Biochemist: The target is the flagellar protein FliT from Bacillota: MENEKVEYLINMINDMDIKDKLRLAICMSQSKWSGLIYNTKENYEKFDAMLKEVDEEYRTTLINFAKYKLVMFAMAKLMEMETTEQNKVALYLFNSIN

The starting minibinder is: MSPEVLAALLSFLLKQGFSDEDAVDIAEYFVKNPKDKIKSTDPEVIRKAVIKYLKKYNPSLLKILEQ

Structure prediction before any mutation:
């Protein structure tokens, strides 16, 4: 049970390219986890609302948003985890970048 | 690059005031270029390596390191 959340995040990290891994590492390094709920979730909802207004001609922007969305979704899941689980994910992430 | 050195590099860049995306670009360079490897968590070793990178690839950002 406790390893299930960590394994889920590890699988998400394995799907990230090096830039998204670095973006996640920055988010985890700067995090004050209670504040991140507001910043991560609110920013995700604002960005999602903006996408409903974007014409299909902004396809490149949508692709870049999808990558950003993966990082934000990973952060939201991390905020549901205990500190020991978060530390396991952080250790995996930093080792996987090399 | 060891996880400890990577963490020190990211912490250094953010403390200096680089934007998140500039910090990502700089860190990606050092991860992908082992010849320019940073081998120390010492901020002065990191600063020298970052200055060398910026002089070659993005000199306009050197002003961030002046303060």
């Amino acid at each position: 049970m406790e390893n299930e959340k960590v394994e889920y995040l590890i699988n998400m990290i394995n799907d990230m390219d090096i830039k998204d891994k670095l973006r996640l590492a920055i988010c985890m390094s700067q995090s004050k986890w209670s504040g991140l709920i507001y910043n991560t979730k609110e920013n995700y909802e604002k960005f999602d609302a903006m996408l409903k207004e974007v014409d299909e001609e902004y396809r490149t922007t949508l692709i870049n948003f999808a990558k950003y969305k993966l990082v934000m979704f990973a952060m939201a899941k991390l905020m549901e985890m205990e500190t020991t689980e978060q530390n396991k994910v952080a250790l995996y992430l930093f080792n996987s970048i090399n | 690059m060891s996880p400890e050195v990577l963490a020190a590099l990211l912490s250094f860049l953010l403390k200096q005031g680089f934007s998140d995306e500039d910090a990502v670009d700089i860190a990606e360079y050092f991860v992908k270029n082992p010849k320019d490897k940073i081998k120390s968590t010492d901020p002065e070793v990191i600063r020298k390596a970052v200055i060398k990178y910026l002089k070659k690839y993005n000199p306009s950002l050197l002003k961030i390191l002046e303060q």

Structural biologist: Every structure and outcome here comes from computational prediction, with nothing measured at the bench.

Biochemist: What does P3A do to the binder?

Structural biologist: It is predicted to be harmful. Pro3, in the binder's first helix, rests against the target's Phe94 and Asn95. With alanine there is no reliable placement of the binder, perhaps because the ring's packing is missed.

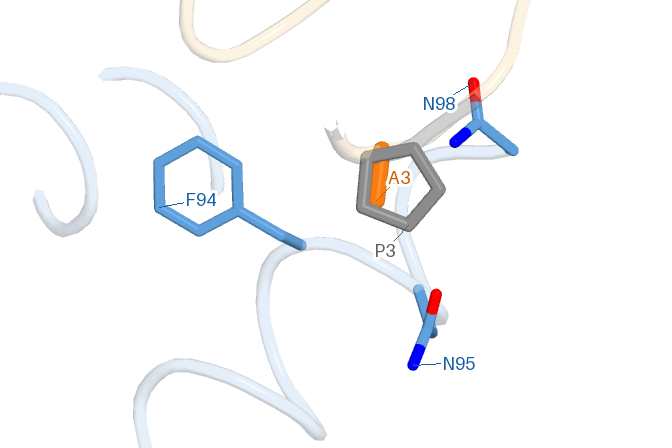
P3A near target Phe94, Asn95 and Asn98, with the old side chain gray, the new one orange and target residues blue. Here and below, any dashes link polar atoms that lie close in one sampled model; the text goes by what most predictions agree on, which may be fewer bonds.

Biochemist: And K32P?

Structural biologist: The predicted effect is negative. Lys32, in the binder's second helix, lies against target Ile18, and the mutant has no convincing docked position. Proline lacks a backbone NH and probably disturbs the helix.

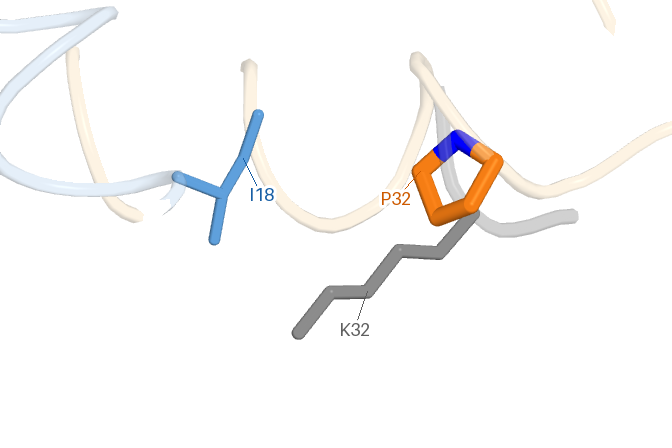
K32P beside target Ile18.

Biochemist: What about L10Y?

Structural biologist: That is predicted to be helpful, and becomes the working design. Leu10 in the first helix touches target Ile26 and Phe94. Tyrosine keeps Ile26, reaches Thr61 and Phe65, and hydrogen-bonds to Asn64. The binder shifts, bringing its Leu6 onto target Leu22 and Ile26 and away from Ile97. A ring with a polar tip seems to suit this partly polar patch.

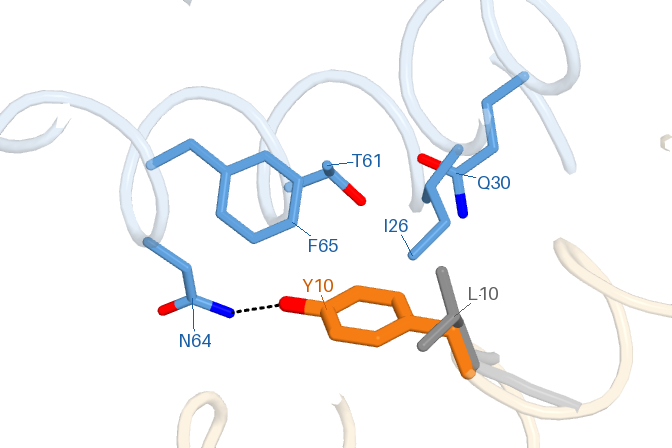
L10Y with target Ile26, Thr61, Asn64 and Phe65, the old binder overlaid on the new pose.

Biochemist: How does D20G/V24A/E28Q fare?

Structural biologist: It is predicted to be very harmful. In the working design, Asp20 forms a salt bridge with target Arg23, Val24 sits against target Lys19 and Arg23, and Glu28 meets target Ile18 and Leu22. The mutant cannot be placed reliably. Lost packing or a glycine-loosened second helix could be responsible, but the replacements cannot be separated.

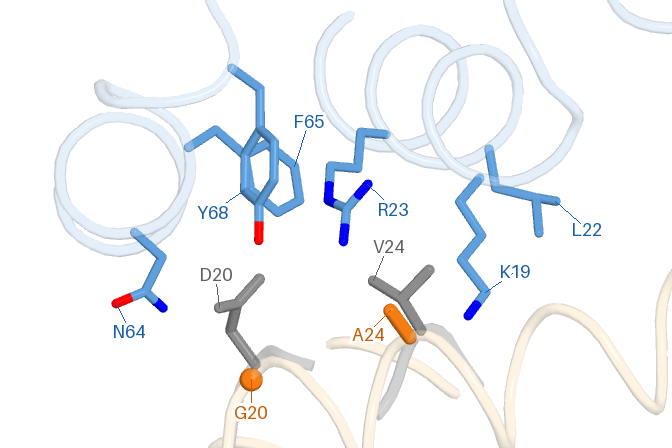
D20G and V24A on the earlier pose, near target Lys19, Arg23 and Asn64.

Biochemist: What does P3A do now that the binder has Tyr10?

Structural biologist: The predicted effect is again negative. Alanine keeps the backbone hydrogen bond to target Ser29 and the contact with Phe94. Elsewhere, binder Met1 loses target Asn98 and binder Leu6 loses target Leu22, while the second helix gains contacts, so the cause is unclear.

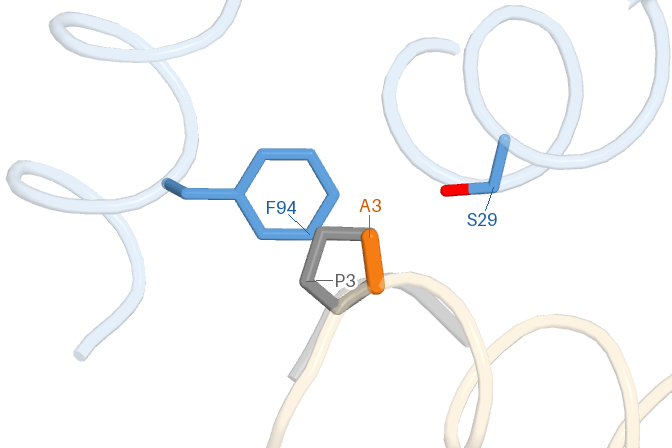
P3A beside target Ser29 and Phe94.

Biochemist: And K37R?

Structural biologist: It is predicted to be harmless, without benefit, so lysine stays. Lys37, in a binder loop, has no consistent partner, and arginine only grazes target Asn98.

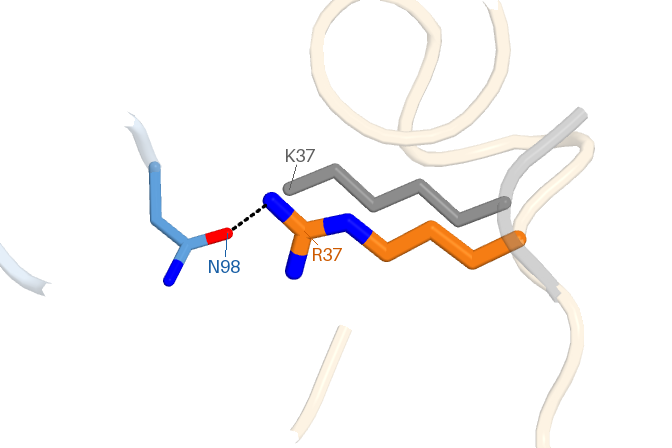
K37R near target Asn98.

Biochemist: What happens with D20S/E21D/V24A?

Structural biologist: The predicted effect is strongly negative. Alongside the contacts of binder Asp20 and Val24, this puts at stake Glu21's salt bridge to target Lys67 and hydrogen bond to target Tyr68. No dependable complex emerges. V24A is shared with the previous triple mutant, which makes it a suspect without isolating it.

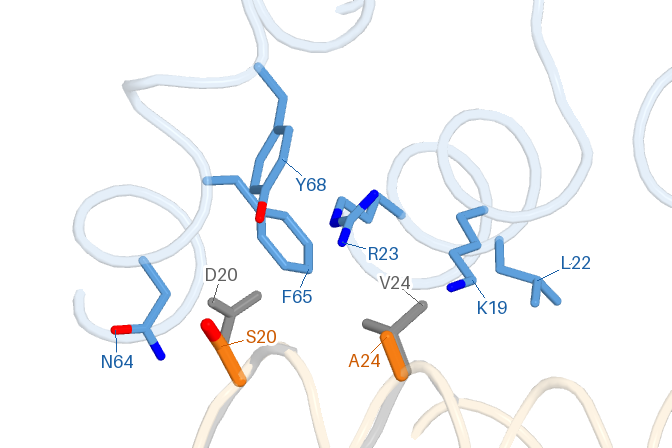
D20S and V24A on the earlier pose, near target Lys19, Arg23 and Asn64.

Biochemist: And Y10I?

Structural biologist: It is predicted to be very harmful. Binder Tyr10 spans target Ile26, Thr61, Asn64 and Phe65, and with isoleucine the docking becomes uncertain. As with leucine, a shorter aliphatic side chain seems unable to match the ring's reach.

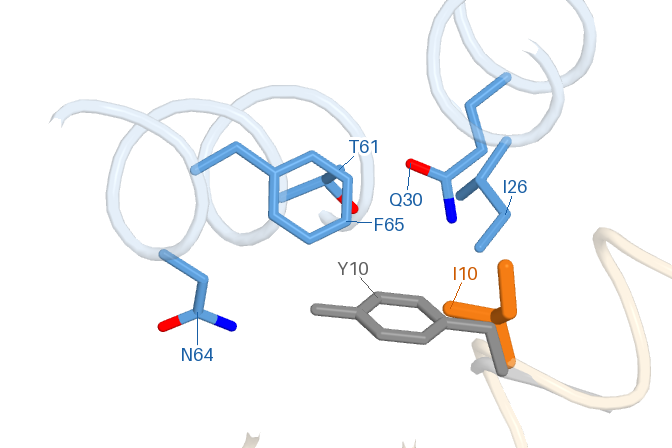
Y10I on the earlier pose, with target Ile26, Thr61, Asn64 and Phe65.

Biochemist: What about P3I/L6I/K37R?

Structural biologist: The predicted effect is positive, and all three enter the working design. Where proline met target Ser29 and Phe94, Ile3 nestles against Ala25, Ser29 and Ala90. Binder Ile6 keeps target Leu22 and Ile26 and adds Ile97, while binder Arg37 finds no stable partner. Better hydrophobic packing by the first helix is plausible, though this mutant cannot apportion the credit.

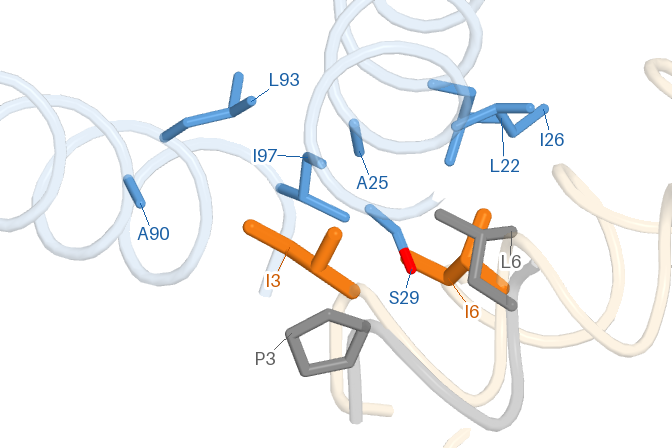
P3I and L6I among target Leu22, Ala25, Ile26, Ser29, Ala90 and Ile97.

Biochemist: How about D20S alone?

Structural biologist: It is predicted to be helpful, and is kept. Serine still touches target Asn64 but gives up the salt bridge to Arg23, and binder Tyr10 loses its hydrogen bond to Asn64. Those losses do not explain the gain. A small neutral residue may simply be easier to accommodate here.

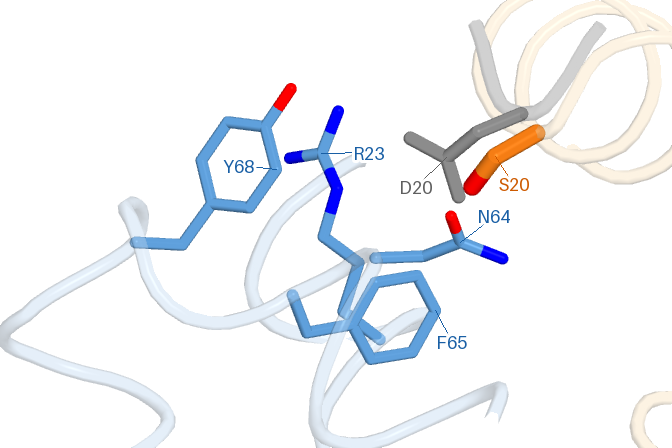
D20S with target Arg23, Asn64, Phe65 and Tyr68.

Biochemist: And R37M?

Structural biologist: The predicted effect is neutral, so arginine remains. In the working design, Arg37 now hydrogen-bonds to target Asn98. Methionine makes no lasting contact, suggesting that this bond contributes little.

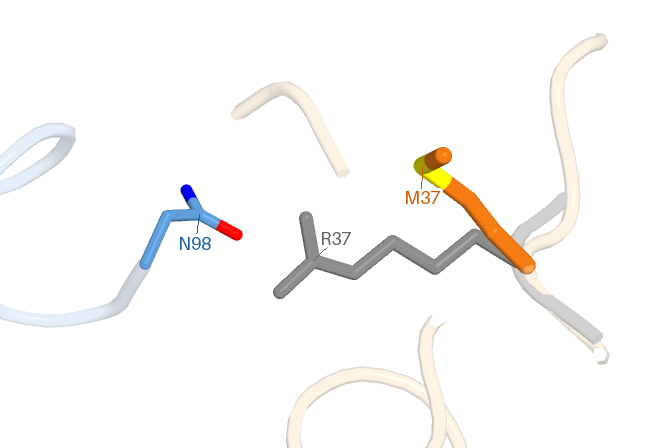
R37M near target Asn98.

Biochemist: What does A7H/V24Q/R37H do?

Structural biologist: This mutant is predicted to be very harmful. Binder Ala7 only brushes target Ile26 and Ser29, so histidine might crowd that spot. Glutamine puts a polar group where Val24 lies against target Lys19 and Arg23, and Arg37's bond to target Asn98 is also at risk. With no trustworthy arrangement for the mutant, the blame stays open.

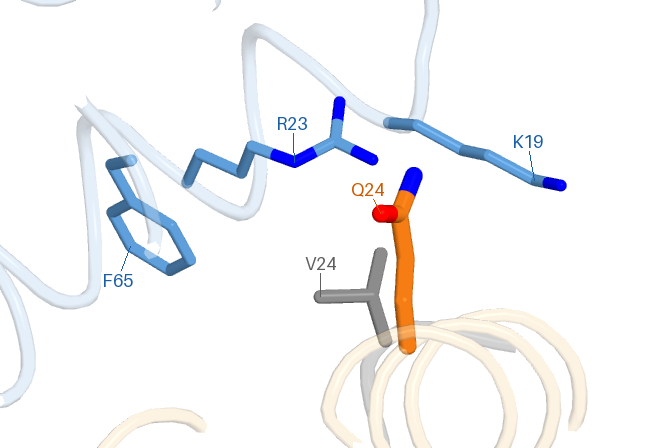
V24Q on the earlier pose, with target Lys19, Arg23 and Phe65.

Biochemist: And V24I/E28K/K32D?

Structural biologist: Its predicted effect is strongly negative. The original residues line the second helix against target Ile18, Lys19 and Arg23, and the mutant finds no clear seat. Lysine at binder position 28 could repel target Lys19, although the bulkier Ile24 or the charge reversal at 32 may also matter.

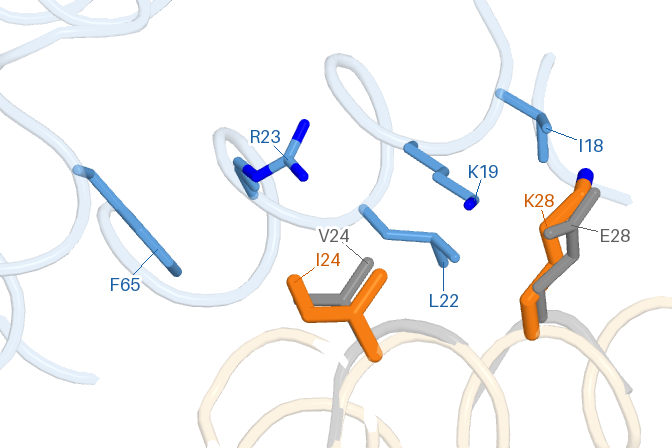
V24I and E28K on the earlier pose, near target Ile18, Lys19, Leu22 and Arg23.

Biochemist: What about E4D/E21D/E28Y?

Structural biologist: It is predicted to be harmless but no better, and is not carried forward. Binder Asp4 hydrogen-bonds to target Ser29, which glutamate only skimmed. Asp21 preserves Glu21's current links to target Arg23 and Tyr68. Tyr28 keeps target Ile18 and trades Lys19 for Leu22, while binder Val31 and Lys32 lose contacts there. Gains and losses may cancel.

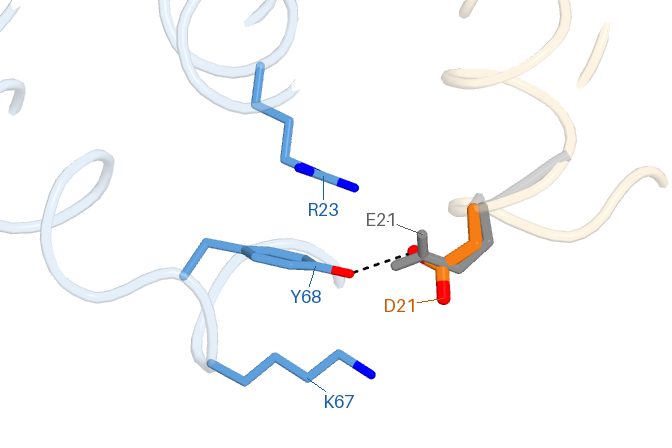
E21D with target Arg23, Lys67 and Tyr68.

Biochemist: How does I3V/S20E/E28D fare?

Structural biologist: The predicted effect is strongly negative. It shortens binder Ile3, which touches target Ala25, Ser29, Ala90 and Phe94, and binder Glu28, which reaches target Ile18 and Lys19. It also returns a charge beside target Asn64. Any of these might explain why no credible complex is modelled.

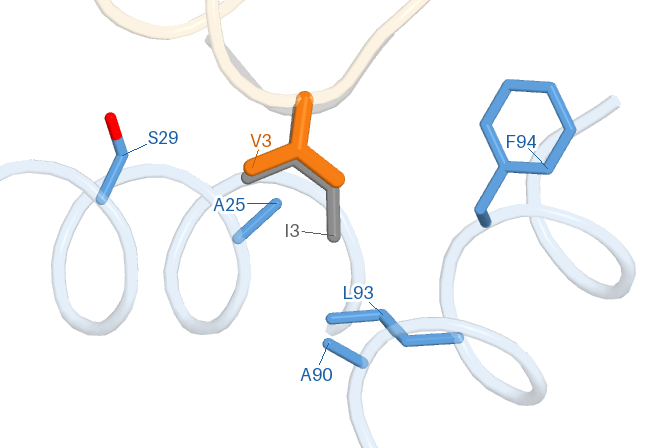
I3V on the earlier pose, among target Ala25, Ser29, Ala90 and Phe94.

Biochemist: And I6L?

Structural biologist: That is predicted to be harmful, so isoleucine stays. Leucine retains target Leu22 and Ile26 but loses Ile97, and binder Ile3 loses target Ala90. This reversal isolates one part of P3I/L6I/K37R and suggests that branching matters, since the two side chains are isomers.

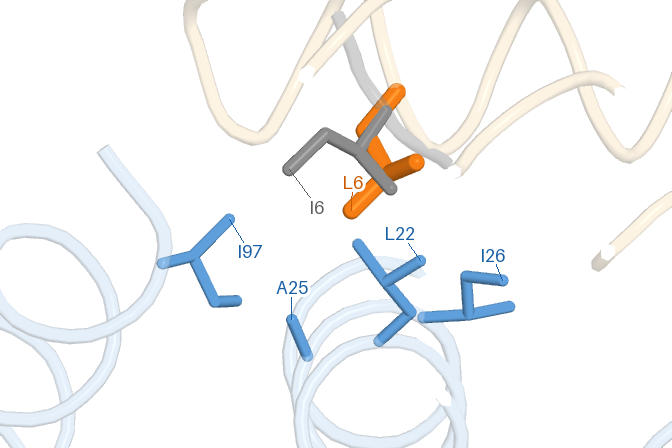
I6L with target Leu22, Ala25, Ile26 and Ile97.

Biochemist: Which design comes out best overall?

Structural biologist: The one carrying P3I/L6I/L10Y/D20S/K37R, predicted to be far better than the start, with a confidently modelled interface: MSIEVIAALYSFLLKQGFSSEDAVDIAEYFVKNPKDRIKSTDPEVIRKAVIKYLKKYNPSLLKILEQ

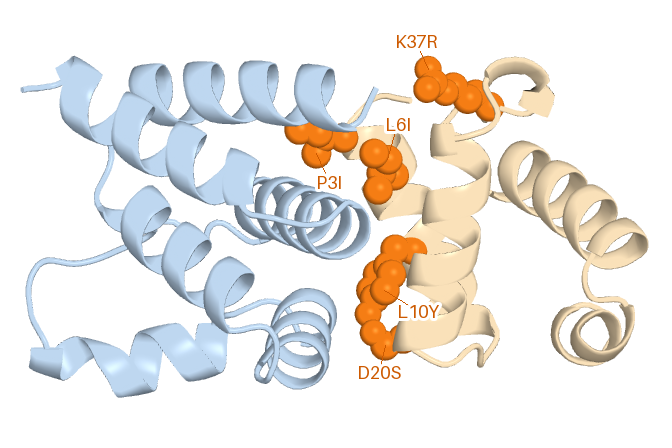
The final complex, with the target pale blue, the binder pale orange and side chains that differ from the start as orange spheres.

Biochemist: So what does FliT want from a binder?

Structural biologist: The predictions favor a first helix with well-fitted hydrophobic side chains: isoleucine at 6 against target Leu22, Ile26 and Ile97, and tyrosine at 10 spanning target Ile26 and Phe65. Isoleucine at 3 fits near target Ala25, Ala90 and Phe94, though it never appears as a single replacement.

On the second helix, they favor serine over aspartate at 20, and retain an acid at 21 for target Arg23 and Tyr68, valine at 24, and Asp25 paired with target Lys19. Binder positions 28, 31 and 32 cover target Ile18 and Leu22, while loop position 37 is tolerant.

They disfavor alanine at 3, leucine at 6, leucine or isoleucine at 10, and proline at 32. Replacing binder Val24 also looks risky: every mutant that does so fares much worse, although each carries other replacements too.